The binder covered a helical surface on an HPt domain-containing protein from Gammaproteobacteria, where leucine, valine, alanine and phenylalanine side chains lay among serines, a threonine and several glutamates. All structures and outcomes described here were computed from a structural model and, though plausible, have not been tested experimentally.

Target sequence: MSNPEEHLDIGALQDLKEIMESEFETLVNTFVADSLSKVEQLADIIAQQDCDELRKVAHSLKGSSSNVCAFRLSEFARQLEMMGKDGKMAGAEEVLASLSEEFSTVTLLLNNSL

Starting nanobody (VHH) sequence: EVQLVESGGGLVQPGGSLRLSCAASRFGLRVYFMYWVRQAPGKGLEWVSEISPGGGTTKYPDSVKGRFTISRDNAKNTLYLQMNSLRPEDTAVYYCAASLLQVEVPRSLSDFDYRGQGTLVTVSS

Co-folded model of the target and the binder:
């Protein structure tokens, strides 16, 4: 099993869990569902080479990942956002593949925290 | 909607080789963990191989390790399974499957987001 501290800010996540109480599960489930959709969208966006949409969707995923304390996932999203902003798609497919793998790990760890 | 179609199955003698292909009909196959699983007559589903979205990590159970090789060509939305040194116990229907979230212990085709119809591989003298 992956080391949670390598993927999530555990202290911040525990603080969030305590503040939100019963709503924490809803936050996690909503994040996972919304992010599944965004990861699929990013694949299509990159295939279509739509740099502006890449920036927008990646920006959204960066923010939502940060909200669940998933700093590595947020960093991959930031990289895609910058590629979209800069109009440079080279390497976007590799970053997306890494983001997808990280998302799967984050989802497992978040679900285990419920 | 993603549609996966397997091909390349058939009858082969023990020790022979086959290459299975799985064609996907949707953009963005690169975000999915891809799988080959198989089901022998009267038996449960058996995991055969996994490949990560980027293709950098591949996994095999001991029963096929060294004989089978999974690969993907994301530009062509295609997954492959090269099967060498085939044995009668490899006889099964082979399915291609995809999941956005990694599947740890697959027990049913419903554990995957998408799966194909299967292609029959028969290894017999």
């Amino acid at each position: 099993m992956s080391n949670p501290e390598e993927h999530l800010d555990i202290g911040a996540l525990q603080d969030l869990k305590e503040i939100m109480e019963s709503e924490f599960e809803t936050l996690v489930n909503t994040f996972v569902a919304d992010s599944l959709s965004k990861v699929e969208q990013l694949a299509d966006i990159i295939a279509q080479q739509d740099c502006d949409e890449l920036r927008k969707v990646a920006h959204s995923l960066k923010g939502s990942s940060s909200n669940v304390c998933a700093f590595r996932l947020s960093e991959f999203a930031r990289q895609l956002e910058m590629m979209g902003k800069d109009g440079k798609m080279a390497g976007a497919e590799e970053v997306l593949a890494s983001l997808s793998e990280e998302f799967s790990t984050v989802t497992l760890l978040l679900n285990n925290s419920l | 909607e993603v549609q996966l179609v397997e091909s390349g199955g058939g009858l082969v003698q023990p020790g022979g080789s086959l290459r299975l292909s799985c064609a996907a009909s949707r953009f963005g196959l690169r975000v999915y963990f891809m799988y080959w699983v198989r089901q022998a007559p009267g038996k449960g589903l058996e995991w055969v191989s996994e490949i990560s979205p980027g293709g950098g990590t591949t996994k095999y159970p001991d029963s096929v390790k060294g004989r089978f090789t999974i690969s993907r060509d994301n530009a062509k939305n295609t997954l492959y399974l090269q099967m060498n040194s085939l044995r009668p116990e490899d006889t099964a229907v082979y399915y291609c499957a995809a999941s956005l979230l990694q599947v740890e212990v697959p027990r049913s085709l419903s554990d995957f987001d998408y799966r194909g119809q299967g292609t029959l591989v028969t290894v017999s003298s």

Residues were numbered sequentially along each chain, not by an antibody scheme. All three binding loops of the nanobody reached the target: CDR1 through Arg26 and residues 30 to 33, CDR2 through Pro53, and CDR3 through residues 100 to 102. Each substitution was made in the binder, starting from the best design so far, and was judged against that design.

## Design 1: Phe33→Val

Phe33→Val, in CDR1, was predicted to destabilize the complex greatly and was not kept. The phenylalanine ring had rested against target Glu101 and Ser104, whereas the valine variant could not be placed reliably. A short, branched side chain probably could not span the same distance.

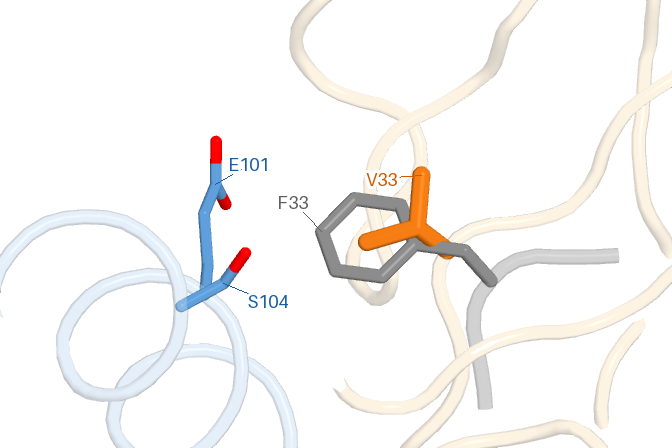
Phe33→Val beside target Glu101 and Ser104, with the old side chain in gray, the new one in orange and target residues in blue. Only one of the repeated predictions is pictured each time, with dashes for its possible hydrogen bonds; a bond that most other predictions lack is treated as absent in the text.

## Design 2: Gly54→Asp

With Gly54→Asp in CDR2, the nanobody was predicted to bind far worse, so glycine stayed. Gly54 had only grazed target Ala97 and Glu101. Aspartate brought a negative charge close to that glutamate, making repulsion a likely cause.

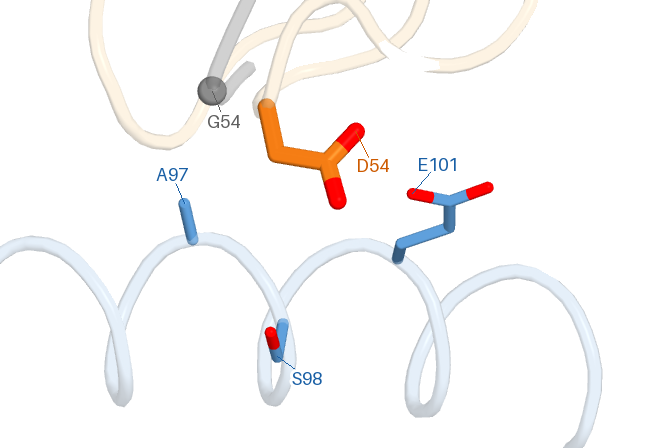
Gly54→Asp near target Ala97, Ser98 and Glu101.

## Design 3: Leu101→Ile

Leu101→Ile, in CDR3, was predicted to stabilize the complex and was carried forward. Leucine had nestled against target Leu36, Phe103, Ser104 and Thr107, and isoleucine kept these contacts while also reaching Leu108. The two are equally large, but isoleucine branches nearer the backbone, which apparently suited this largely nonpolar patch. Elsewhere, binder Gly54 gained a backbone hydrogen bond to target Glu101, and binder Leu100 lost contact with target Val39.

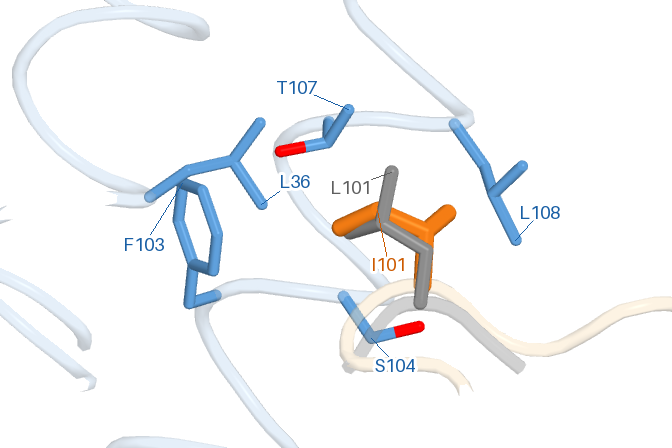
Leu101→Ile among target Leu36, Phe103, Ser104, Thr107 and Leu108.

## Design 4: Ile101→Pro

Much worse binding was predicted for Ile101→Pro, which was discarded. Isoleucine had bridged target Leu36 and the stretch from Phe103 to Leu108, but no dependable arrangement emerged with proline. Its ring offers less reach and restricts the backbone, and either could have disturbed the fit of CDR3.

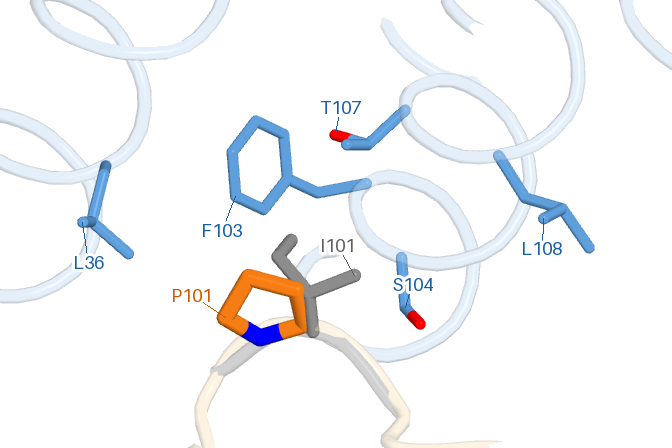
Ile101→Pro with target Leu36, Phe103, Ser104, Thr107 and Leu108.

## Design 5: Ile101→Gln

Ile101→Gln was predicted to destabilize the complex severely, and isoleucine remained. The variant's position on the target was uncertain. Burying a polar amide against target Leu36, Phe103 and Leu108, where isoleucine had sat, would probably cost hydrogen bonds to water without replacing them.

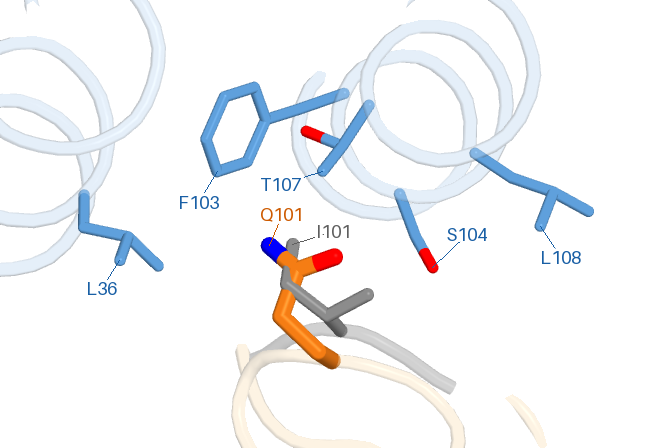
Ile101→Gln beside target Leu36, Phe103, Ser104, Thr107 and Leu108.

## Design 6: Val31→Phe

The CDR1 substitution Val31→Phe gave a design predicted to bind far worse, and it was dropped. Valine had fitted against target Val39, Ala43, Leu96 and Ser100, with a backbone hydrogen bond to that serine. Phenylalanine yielded no trustworthy complex, perhaps because its ring was too large for the space.

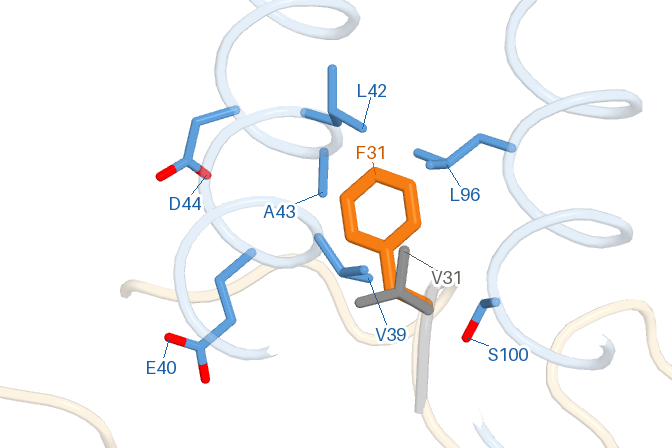
Val31→Phe, overlaid on the earlier design's pose, with target residues including Val39, Ala43, Leu96 and Ser100.

## Design 7: Val31→Tyr

Val31→Tyr was predicted to destabilize the complex sharply, so valine was retained. Its close fit between target Val39 and Leu96 gave way to an unresolved binding arrangement. Since both aromatic replacements fared badly, bulk was a likelier cause than the tyrosine hydroxyl.

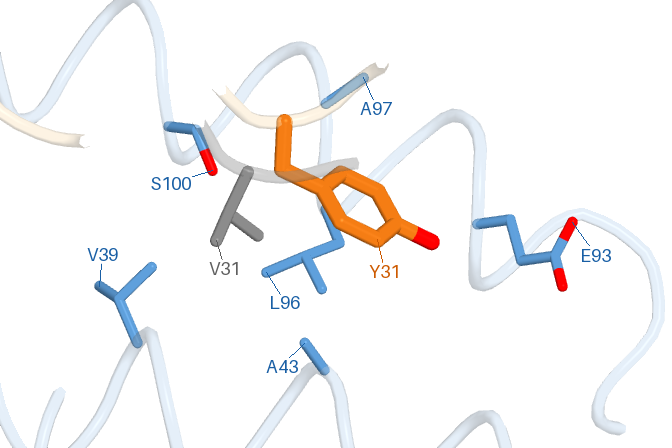
Val31→Tyr near target Val39, Ala43, Glu93, Leu96, Ala97 and Ser100.

## Design 8: Ile101→Asn

The design carrying Ile101→Asn was predicted to bind much worse and was set aside. Its contacts could not be assigned with confidence. Asparagine is compact and polar, and presumably could not replace the hydrocarbon surface that isoleucine had presented to target Leu36 and Phe103.

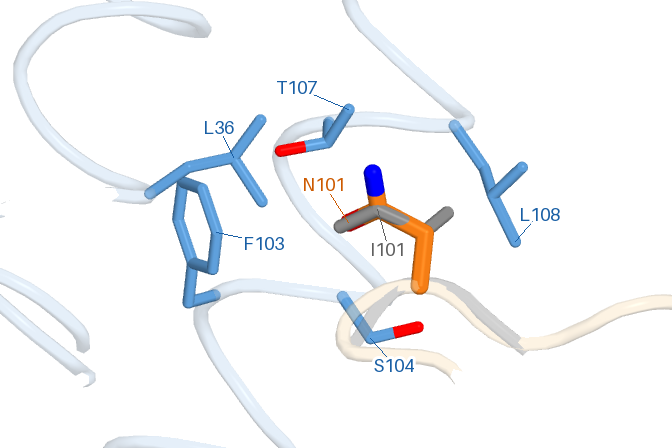
Ile101→Asn, superimposed on the earlier design's pose, with target Leu36, Phe103, Ser104, Thr107 and Leu108.

## Design 9: Arg30→Leu

With Arg30→Leu in CDR1, the nanobody was predicted to bind better, and Leu30 joined Ile101 in the best design so far. Arginine had lain against target Glu93 and Leu96, forming a salt bridge with the glutamate. Leucine touched both residues without that bridge. Exposed charge pairs often contribute little because water competes for them, so nonpolar contact may have been worth more here.

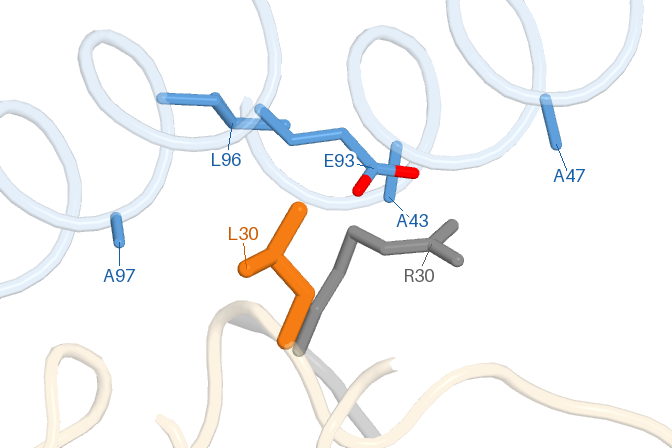
Arg30→Leu with target Ala43, Ala47, Glu93, Leu96 and Ala97.

## Design 10: Gly55→Arg

Gly55→Arg, in CDR2, was predicted to destabilize the complex strongly and was not adopted. Glycine had made no consistent contact, while arginine formed a salt bridge and a backbone hydrogen bond with target Glu101. However, binder Gly54 lost its own bond to that glutamate, and binder Leu30 and Pro53 parted from target Leu96 and Ala97, respectively. These losses seemed to outweigh the new charge pair.

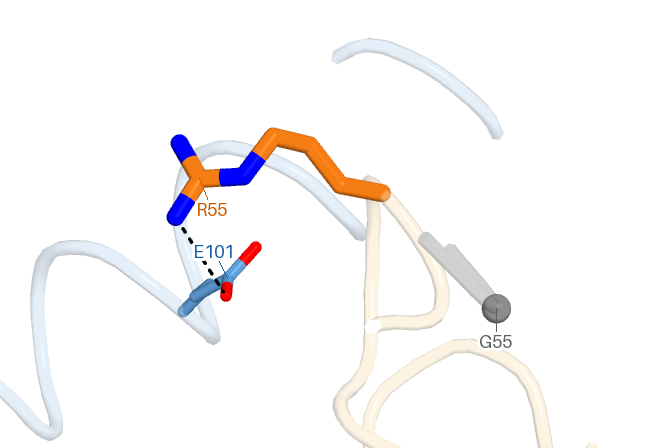
Gly55→Arg beside target Glu101, with the old binder overlaid on the new pose.

## Design 11: Leu100→Phe

For Leu100→Phe in CDR3, the prediction was far worse binding, and leucine stayed. It had leaned on target Leu36 and Glu40, whereas the variant had no well-defined placement. Both side chains are hydrophobic, which pointed to the ring's size or flat shape as the difficulty.

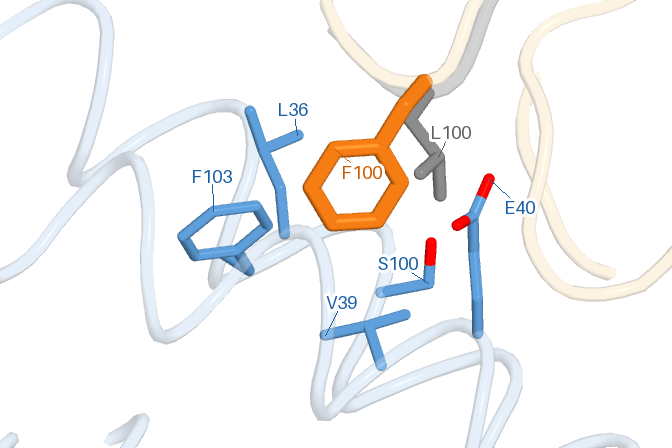
Leu100→Phe, overlaid on the earlier design's pose, with target Leu36, Val39, Glu40, Ser100 and Phe103.

## Design 12: Ser52→Gln

Ser52→Gln, in CDR2, was predicted to destabilize the complex and was left behind. Both serine and glutamine lay against target Glu101, so the contacts did not explain the difference.

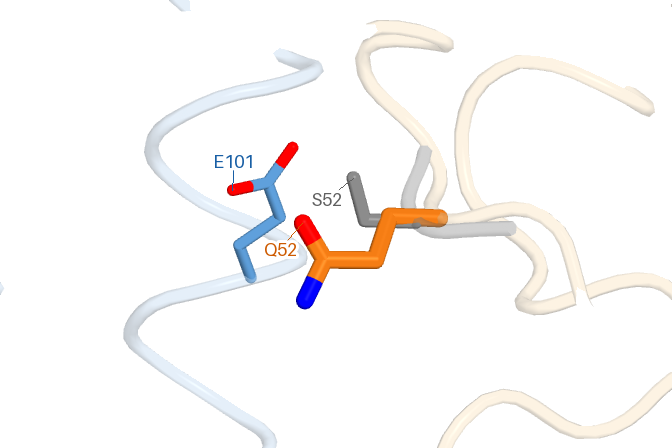
Ser52→Gln next to target Glu101.

## Design 13: Ile101→Trp

After Ile101→Trp, the nanobody was predicted to bind far worse, and isoleucine was kept. No reliable complex was obtained. The large indole probably could not fit where isoleucine had met target Leu36, Phe103 and Thr107, suggesting that hydrophobicity alone was insufficient.

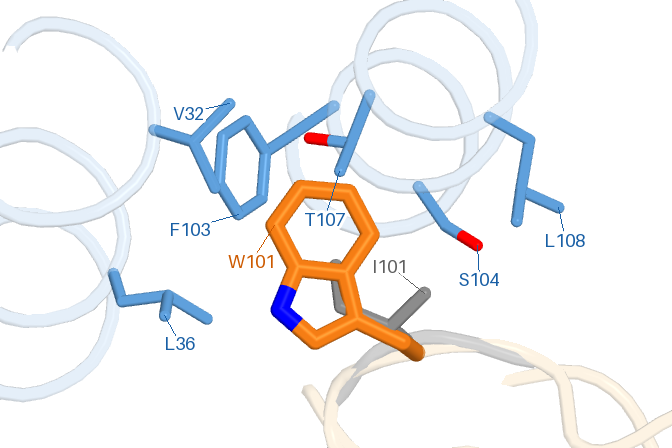
Ile101→Trp, superimposed on the earlier design's pose, with target Val32, Leu36, Phe103, Ser104, Thr107 and Leu108.

## Design 14: Pro53→Arg

Pro53→Arg was predicted to destabilize the complex greatly and was rejected. Proline had sat against target Ala97 and Glu101, but the variant's orientation was left in doubt. Despite the nearby negative charge, a long, flexible arginine may have crowded the helix or loosened the CDR2 turn.

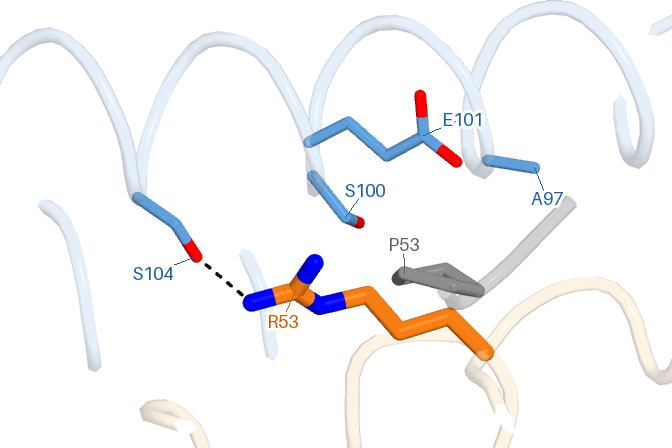
Pro53→Arg near target Ala97, Ser100, Glu101 and Ser104.

## Design 15: Gln102→Met

Gln102→Met, in CDR3, left predicted binding essentially unchanged and was not carried forward. Both residues made a backbone hydrogen bond to target Ser104, an interaction that need not depend on the binder's side chain. Methionine also reached target Leu108, without evident benefit.

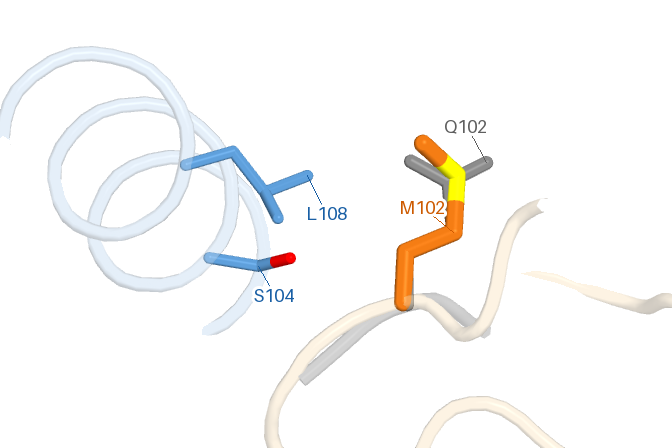
Gln102→Met beside target Ser104 and Leu108.

## Design 16: Tyr32→Met

With Tyr32→Met in CDR1, binding was predicted to be much worse, so tyrosine remained. It had formed a hydrogen bond to target Glu40, which methionine, lacking a hydroxyl, merely brushed. Binder Val31 also lost its backbone hydrogen bond to target Ser100. A new hydrogen bond from binder Tyr114 to target Glu40 apparently did not compensate.

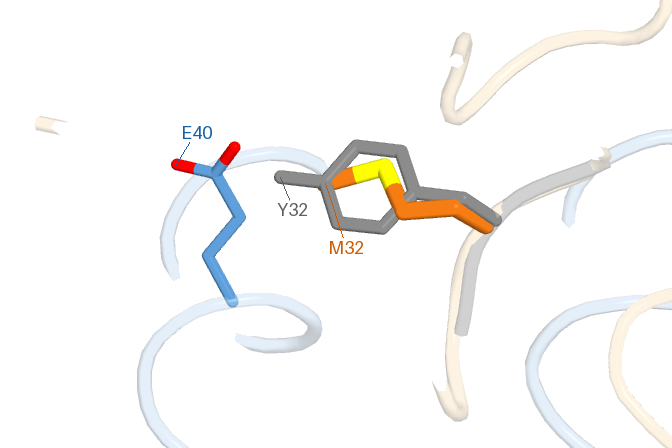
Tyr32→Met next to target Glu40.

## Design 17: Ile101→Thr

Ile101→Thr was predicted to destabilize the complex severely and was discarded. Threonine only skimmed target Leu36, Phe103 and Ser104, and lost isoleucine's contacts with Thr107 and Leu108. It branches like isoleucine but is shorter and polar, so branching without enough nonpolar bulk appeared inadequate.

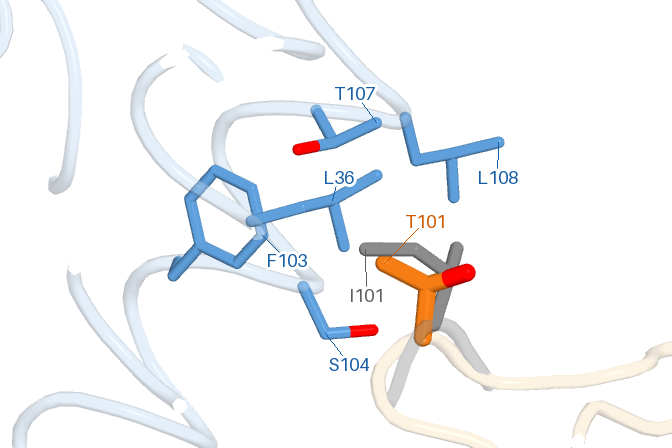
Ile101→Thr with target Leu36, Phe103, Ser104, Thr107 and Leu108.

## Design 18: Leu30→Lys

The Leu30→Lys design was predicted to bind far worse, and leucine was retained. Lysine kept the contact with target Glu93, exchanged Leu96 for Ala97, and formed a salt bridge with target Glu94. Binder Tyr114 also gained a hydrogen bond to target Glu40. As with arginine at this position, a charge pair seemed less useful than leucine's nonpolar fit, and leaving target Leu96 may have added to the cost.

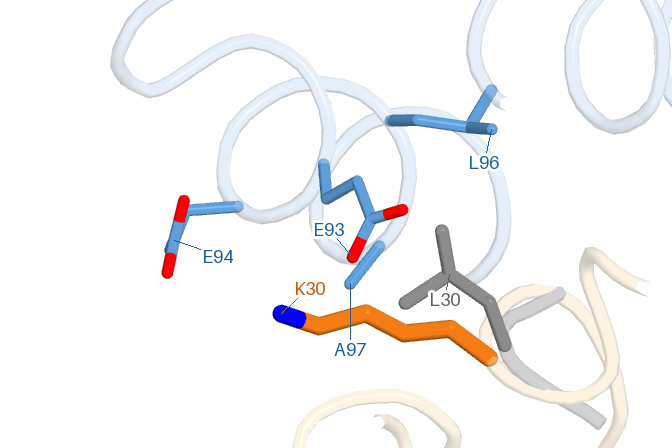
Leu30→Lys near target Glu93, Glu94, Leu96 and Ala97.

## The final design and the target's preferences

The best design overall was Arg30→Leu + Leu101→Ile. It was predicted to bind far better than the starting nanobody, and its interface was modelled with confidence.

Final sequence: EVQLVESGGGLVQPGGSLRLSCAASRFGLLVYFMYWVRQAPGKGLEWVSEISPGGGTTKYPDSVKGRFTISRDNAKNTLYLQMNSLRPEDTAVYYCAASLIQVEVPRSLSDFDYRGQGTLVTVSS

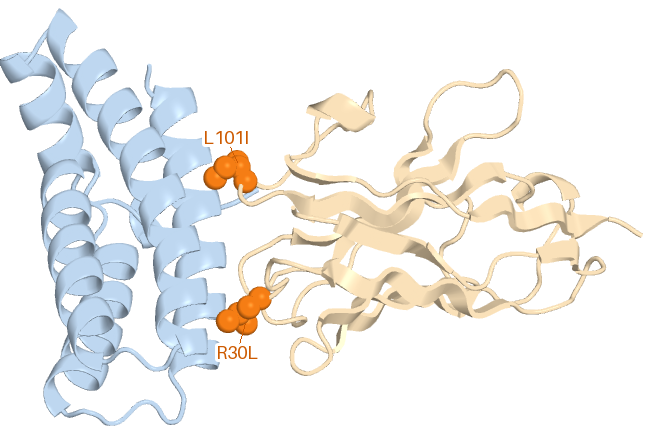
The whole final complex, with the target in pale blue, the binder in pale orange and the substituted side chains, Leu30 and Ile101, as orange spheres.

The predictions favored medium-sized aliphatic side chains on this target's nonpolar surface. Binder position 101 did best with isoleucine, spanning target Leu36, Phe103 and Leu108. Leucine suited position 30, against target Leu96, and position 100, against target Leu36, while valine suited position 31, between target Val39 and Leu96.

Around these, the preferred binder kept the Phe33 ring against target Glu101 and Ser104, and the Tyr32 hydrogen bond to target Glu40. Backbone hydrogen bonds joined binder residues 31, 54 and 102 to target Ser100, Glu101 and Ser104, respectively, with position 102 accepting glutamine or methionine. CDR2 fared best with its compact Ser52, Pro53, Gly54 and Gly55.

The predictions argued against aromatic rings at binder positions 31, 100 and 101, proline or polar side chains at 101, and a negative charge at 54. Despite the target's glutamates, they also disfavored the positive residues tried at 30, 53 and 55, preferring close fit to added salt bridges.